# Minibinder substitutions against a Cellulomonas DUF306 protein

The target was a DUF306 domain-containing protein from Cellulomonas.

Target sequence: MRRLAGSTWRFDDVDGVPVAPVPDRARPELTFEDDGQVYGTGGINRFRSTYTLDGDRLTFGPLATTQMAGIPDHEARERAVLELLGGAPTIRVDGDVLVLVDAAGHASRLTRVRAEPVS

Starting binder: GKKFKYRSRLKLFKNKQGKDMADIIIELYPEGSPPGEPPPEVTVGMGTRKEAEELYKELEKWLKKQKKKGVPLDDIEELLMDEIMKLIVELRNQ

The two are predicted to dock like this:
Amino acid sequence: MRRLAGSTWRFDDVDGVPVAPVPDRARPELTFEDDGQVYGTGGINRFRSTYTLDGDRLTFGPLATTQMAGIPDHEARERAVLELLGGAPTIRVDGDVLVLVDAAGHASRLTRVRAEPVS
Amino acid sequence: GKKFKYRSRLKLFKNKQGKDMADIIIELYPEGSPPGEPPPEVTVGMGTRKEAEELYKELEKWLKKQKKKGVPLDDIEELLMDEIMKLIVELRNQ
Repeated sequence: MRRLAGSTWRFDDVDGVPVAPVPDRARPELTFEDDGQVYGTGGINRFRSTYTLDGDRLTFGPLATTQMAGIPDHEARERAVLELLGGAPTIRVDGDVLVLVDAAGHASRLTRVRAEPVS
Repeated sequence: GKKFKYRSRLKLFKNKQGKDMADIIIELYPEGSPPGEPPPEVTVGMGTRKEAEELYKELEKWLKKQKKKGVPLDDIEELLMDEIMKLIVELRNQ
């Protein structure tokens, strides 16, 4: 729980497929809250869930999502994100890099979104 | 803004192990809209049919109350997402 709590991460690739340059609001993203809730987007729709981190295993609870249409490539990427989250991936965290590894061993890499310090 | 209407249903299925599962589908659209336009919808992947049926009953009560209160369409999607999460936590803590 604590390794992810209070952090926001943007996907660089999903299931081995790089995220093409998109506006920030269309980039898949996860925000982990201190209270065990998680929210984000798969690029089109926003979703919410709960999360548990047991060792390196990241498990999500029931996933509530909006269902809006997008272009086919964006829909496919969003499905891949949601399938990854539903598969209880393992994590590795190294500074500003988060790696989610699914049961088949496929990695998805995320970069931490940091607030810019004033100083 | 416009008031909302909704249509909700359970989507029943079996997983690979033959276990009874369900998703909740809630479609939101403006009051007075003709049928046929694809409405925005919210989906909840609850897993088991029993859990989904329990959540579904509570969401129907909540949705009816929001409709009676005249909650605008522009506000209802976010409120629905919040209520779904509240109910999931409550049901899992029983």

All structures and binding outcomes here were computed, and none was measured.

## Step 1: V44F

V44, on binder strand 3, only grazed target L63 and A64. Replacing it with phenylalanine gave a predicted loss against the starting design. The variant could not be placed reliably on the target, perhaps because the ring crowded the adjoining strands.

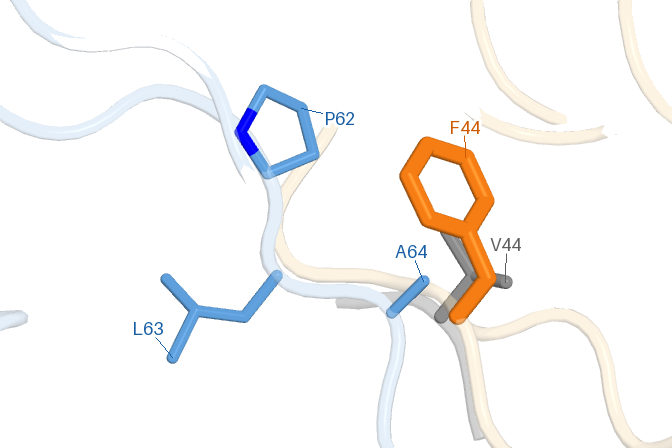
V44F near target P62, L63 and A64, with the old side chain gray, the new one orange and target residues blue. These views use one predicted model apiece and draw its polar contacts as dashes; the description keeps to bonds found in a majority of the models.

## Step 2: V42Q, M46F, D82W

Binder V42 brushed target T65 and T66, M46 rested on target P62, and D82 formed a salt bridge with target R48. Together the substitutions brought a predicted loss. The binding geometry was uncertain, and no single change could be blamed.

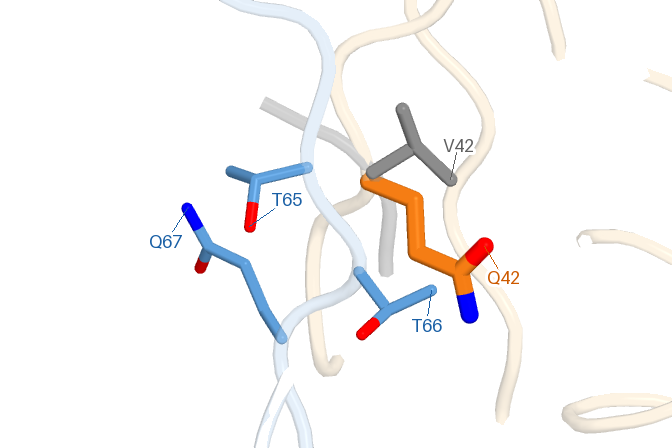
V42Q beside target T65, T66 and Q67.

## Step 3: M81N

M81, on binder helix 2, nestled against target F47, R48, A64 and T65. Asparagine here produced a predicted loss, with no dependable model of the complex. A short, polar amide probably could not fill the space that methionine had occupied.

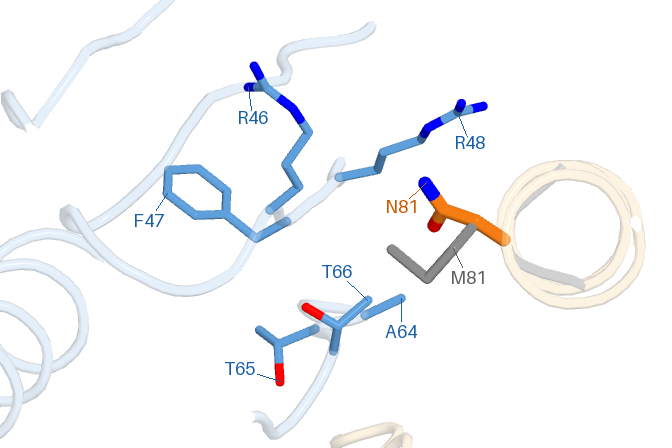
M81N overlaid on the earlier pose, near target F47, R48, A64 and T65.

## Step 4: M46Q, E77W, E78N

Binder M46 lay against target P62, while on helix 2, E77 met target T66 and E78 skimmed target R48. The result was a predicted loss. No clear bound arrangement emerged, so contacts could not explain it.

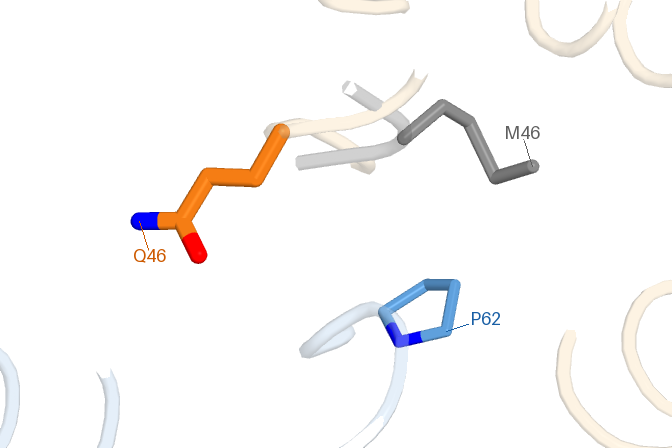
M46Q overlaid on the earlier pose, beside target P62.

## Step 5: M46I, M81Q, R92G

Binder M46 and R92 both touched target P62, and M81 covered the patch around target R48 and A64. A predicted loss followed, and the binder's placement became doubtful. A polar residue at 81 may have hurt again, though glycine could also have loosened helix 2.

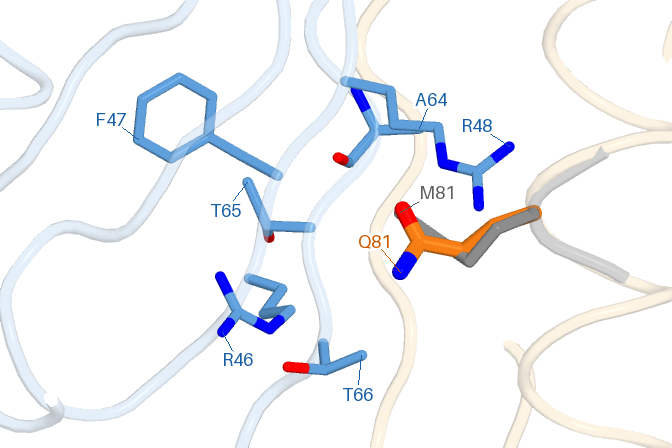
M81Q overlaid on the earlier pose, near target F47, R48, A64 and T65.

## Step 6: E78Q, M81L

Binder E78 made glancing contact with target R48, next to the patch covered by M81. These conservative substitutions came out as a predicted loss, without a trustworthy pose. Branched leucine may have fitted less well than flexible methionine, but its effect was not isolated.

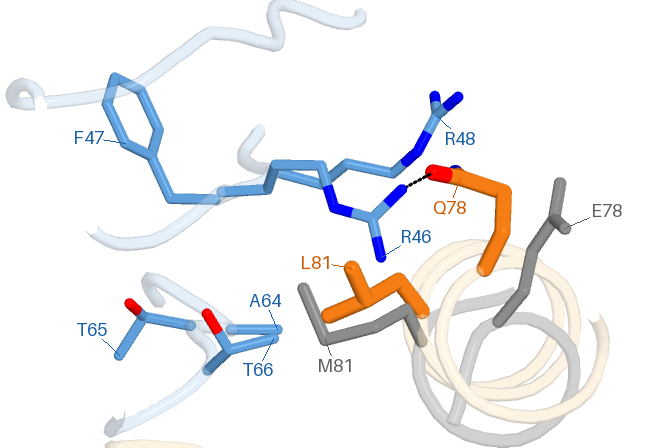
M81L and E78Q near target F47, R48, A64 and T65.

## Step 7: V44G, D82G

Binder V44 lightly touched target L63 and A64, and D82 paired with target R48. Removing both side chains led to a predicted loss. The complex was poorly defined, possibly because glycine tends to destabilize both strands and helices.

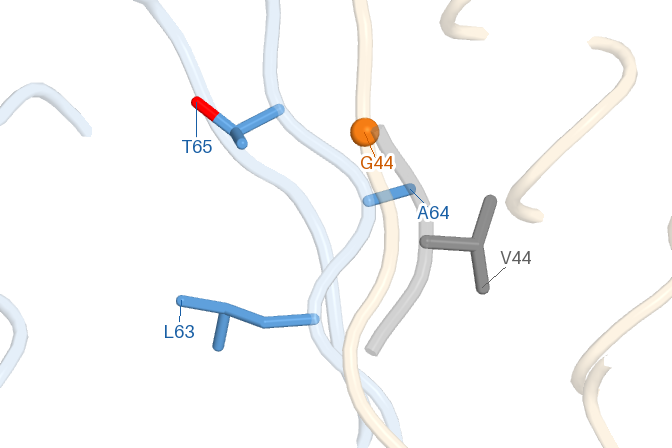
V44G beside target L63, A64 and T65.

## Step 8: E41V, E78F, M81D

Binder E41 lay against target Q67 and shared a backbone hydrogen bond with it, while E78 bordered target R48 and M81 pressed against it. This combination registered a predicted loss and yielded no reliable contacts. Burying a charged aspartate at 81 was one plausible cost.

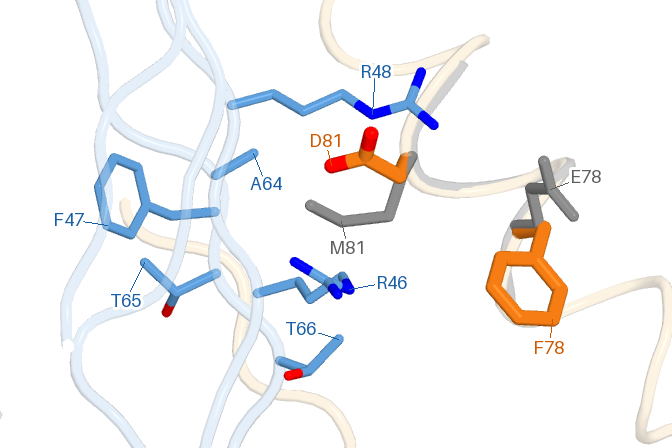
M81D and E78F overlaid on the earlier pose, near target F47, R48, A64 and T65.

## Step 9: M81L, I88F

On binder helix 2, M81 sat against target F47, R48, A64 and T65, and I88 against target P62. The pair gave a predicted loss, leaving the binding mode unresolved. Leucine at 81, shared with step 6, was a suspect, although the ring at 88 could also have interfered.

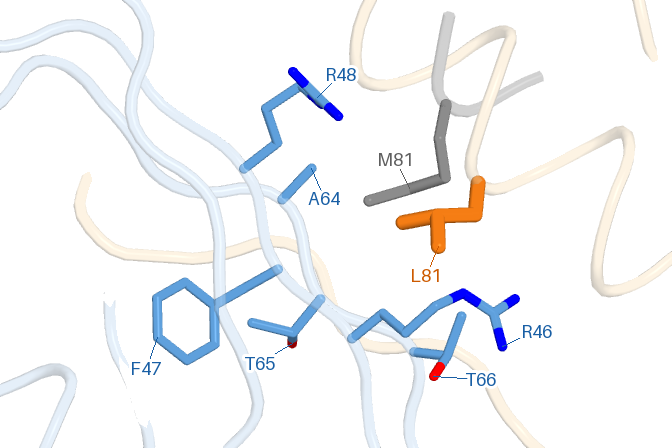
M81L near target F47, R48, A64 and T65.

## Step 10: V42Y, M85R

Binder V42 just reached target T65 and T66, and M85 leaned on target R48 and S49. The outcome was a predicted loss with no convincing placement. Arginine at 85 might have repelled target R48, but the tyrosine's effect could not be separated.

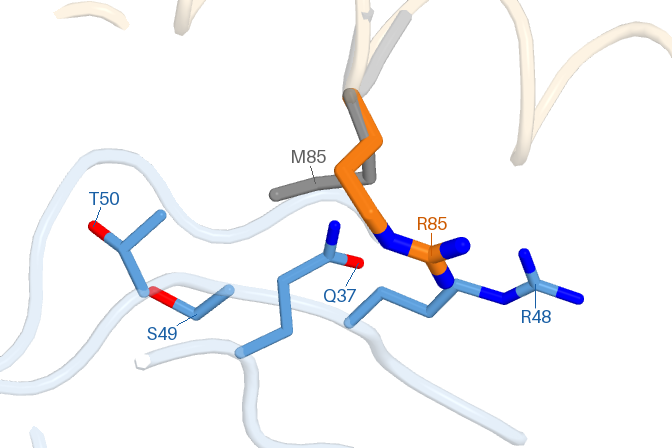
M85R overlaid on the earlier pose, near target Q37, R48, S49 and T50.

## Step 11: D82A

Binder D82, the salt-bridge partner of target R48, became alanine. Predicted binding was essentially unchanged, and the starting design remained the running best. A82 made no lasting target contact, which suggested that the bridge contributed little, as is common for ion pairs exposed to water.

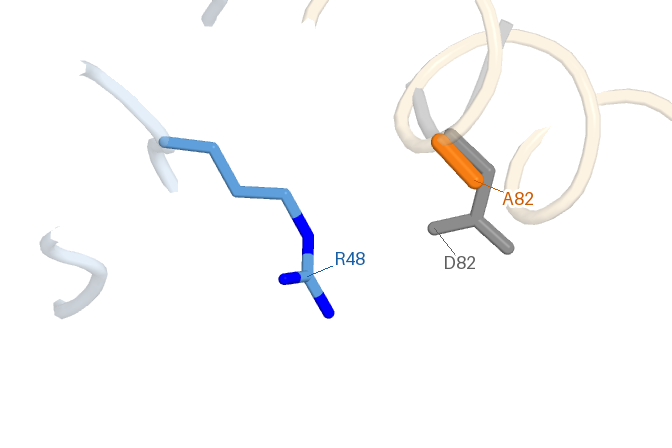
D82A beside target R48.

## Step 12: T43I

T43, on binder strand 3, formed a backbone hydrogen bond with target T65 and rested against target Q67. Isoleucine delivered a predicted gain, and this variant became the running best.

I43 now met target T66 instead, while binder E77 lost its contact there. Binder M46 settled against target L63 and made the backbone bond to it that G45 had made in the starting design. The strand pairing had apparently slipped by one residue. Isoleucine keeps threonine's strand-friendly branching but lacks its hydroxyl, which may have favored a more buried position in the new register.

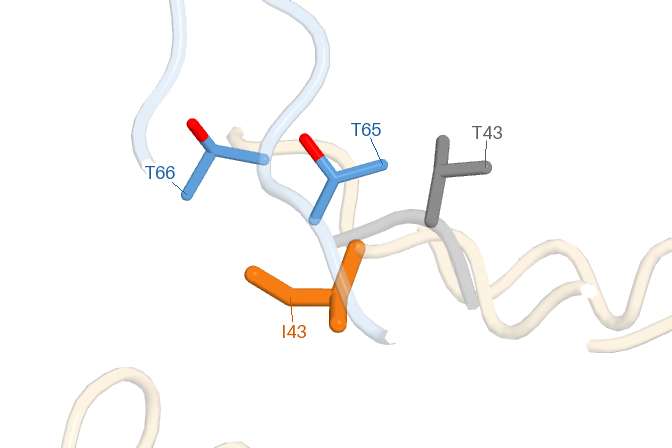
T43I near target T65 and T66, with the old binder overlaid on the new pose.

## Step 13: M46R, L55I, R92A

Binder M46 held target L63 through both packing and a backbone bond. L55, on binder helix 1, grazed target P62, and R92 now only brushed target T50 and T52. The three substitutions made a predicted gain and joined T43I in the running best.

R46 kept the backbone bond without the packing, I55 fitted against target P62, and A92 had no persistent contact. Closer nonpolar contact with the proline ring was a plausible reason, though no substitution was tested alone.

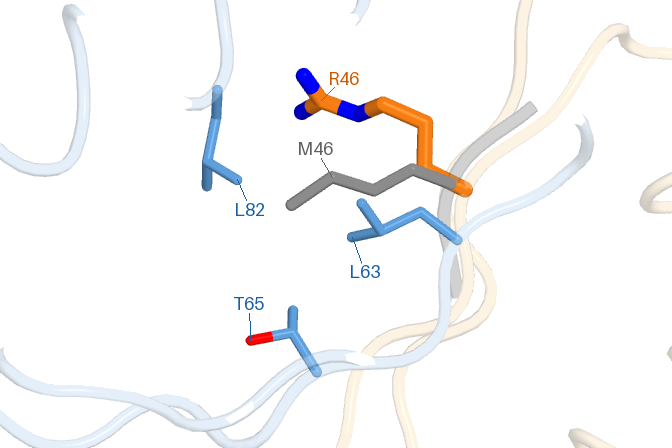
M46R near target L63, T65 and L82.

## Step 14: R46F

Binder R46, bonded through its backbone to target L63, became phenylalanine. The predicted loss was large, so arginine stayed. F46 lacked the hydrogen bond and scarcely reached target P62 and L63. A rigid ring may have disturbed the strand pairing where flexible methionine and arginine had both allowed it.

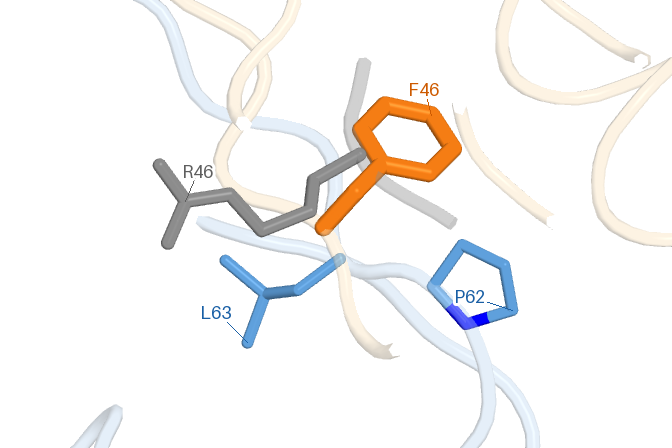
R46F beside target P62 and L63.

## Step 15: V44T

In the shifted register, binder V44 shared a backbone bond with target T65 and lay against target Q67. Threonine left predicted binding about level and was not carried forward. It preserved both contacts and added a hydrogen bond to target Q67, whose benefit may have been offset by giving up bonds to water.

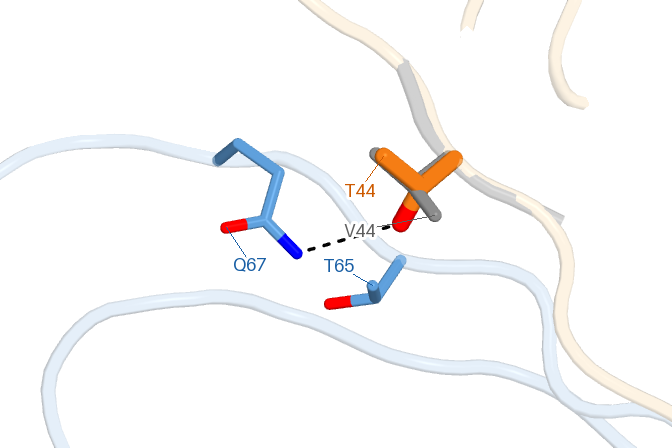
V44T beside target T65 and Q67.

## Step 16: G36P, G45V

G36, in a binder loop, had no regular contact with the target, and G45, on strand 3, only skimmed target L63 and A64. Replacing both produced a large predicted gain and a new running best.

V45 sat against target A64 and P36 stayed out of the interface. Binder I43 lost its packing with target T66, as did I84 with target A64. Valine probably filled a gap and steadied the strand, but proline may also have stiffened the loop, so the credit could not be divided.

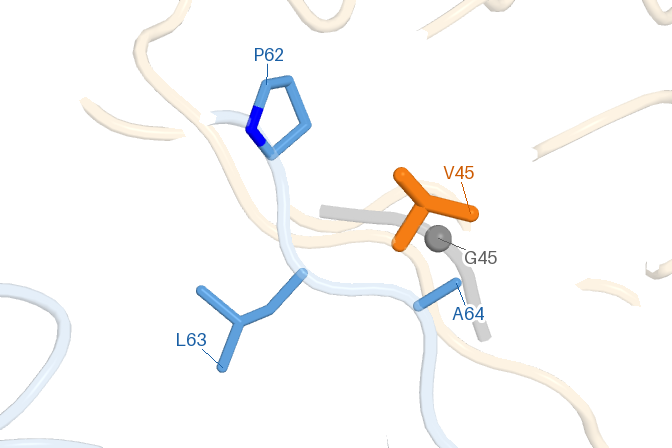
G45V near target P62, L63 and A64.

## Step 17: V45I

Binder V45, resting on target A64, was enlarged to isoleucine. There was no appreciable predicted change, and valine was retained. I45 made the same contact, suggesting that the site tolerated an extra carbon without rewarding it.

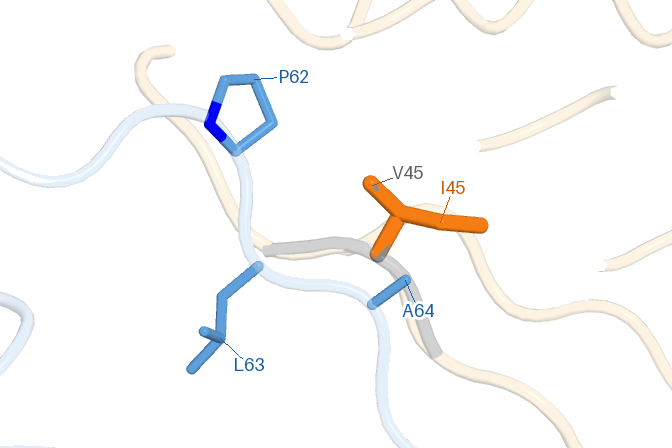
V45I near target P62, L63 and A64.

## The resulting design

The best design overall came from step 16 and carried G36P, T43I, G45V, M46R, L55I and R92A. It showed a large predicted gain over the start, with a confidently modelled interface.

Final binder: GKKFKYRSRLKLFKNKQGKDMADIIIELYPEGSPPPEPPPEVIVVRGTRKEAEEIYKELEKWLKKQKKKGVPLDDIEELLMDEIMKLIVELANQ

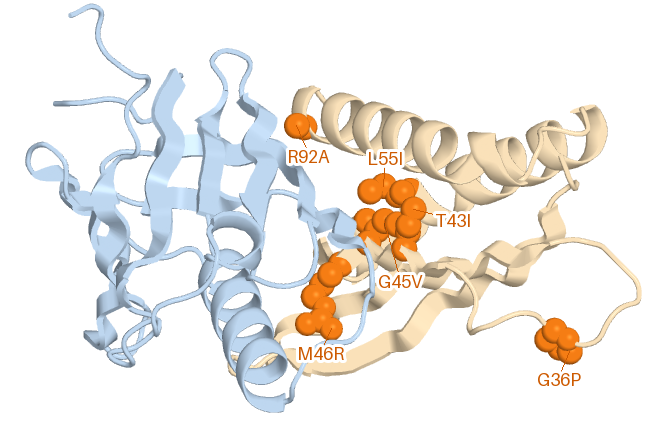
The final complex, with the target pale blue, the binder pale orange and side chains that differ from the start as orange spheres.

## What the target wants from a binder

The predictions favored a binder strand paired with the target's backbone, joining binder V42, V44 and R46 to target Q67, T65 and L63, respectively. Side chains branched at the beta carbon suited this strand: isoleucine at 43, valine or threonine at 44, and valine or isoleucine at 45, over target A64. Position 46 kept its backbone bond with flexible arginine or methionine.

Largely nonpolar packing flanked the strand in the favored model. Binder I55 and I88, along with E51, gathered around target P62. Binder M81 covered target R48 and A64, M85 lay across target Q37, R48 and S49, and V89 also met target Q37. Salt bridges linked binder K16 to target E83 and binder D82 to target R48, though the first was never varied and the second appeared dispensable in the starting design.

The predictions argued most directly against phenylalanine at binder position 46 and, in the starting register, against phenylalanine at 44 and asparagine at 81. Every variant that replaced M81 showed a predicted loss, so methionine remained the favored choice there. Arginine at 85 and new glycines in the strand or helix also looked unfavorable, but were seen only alongside other substitutions.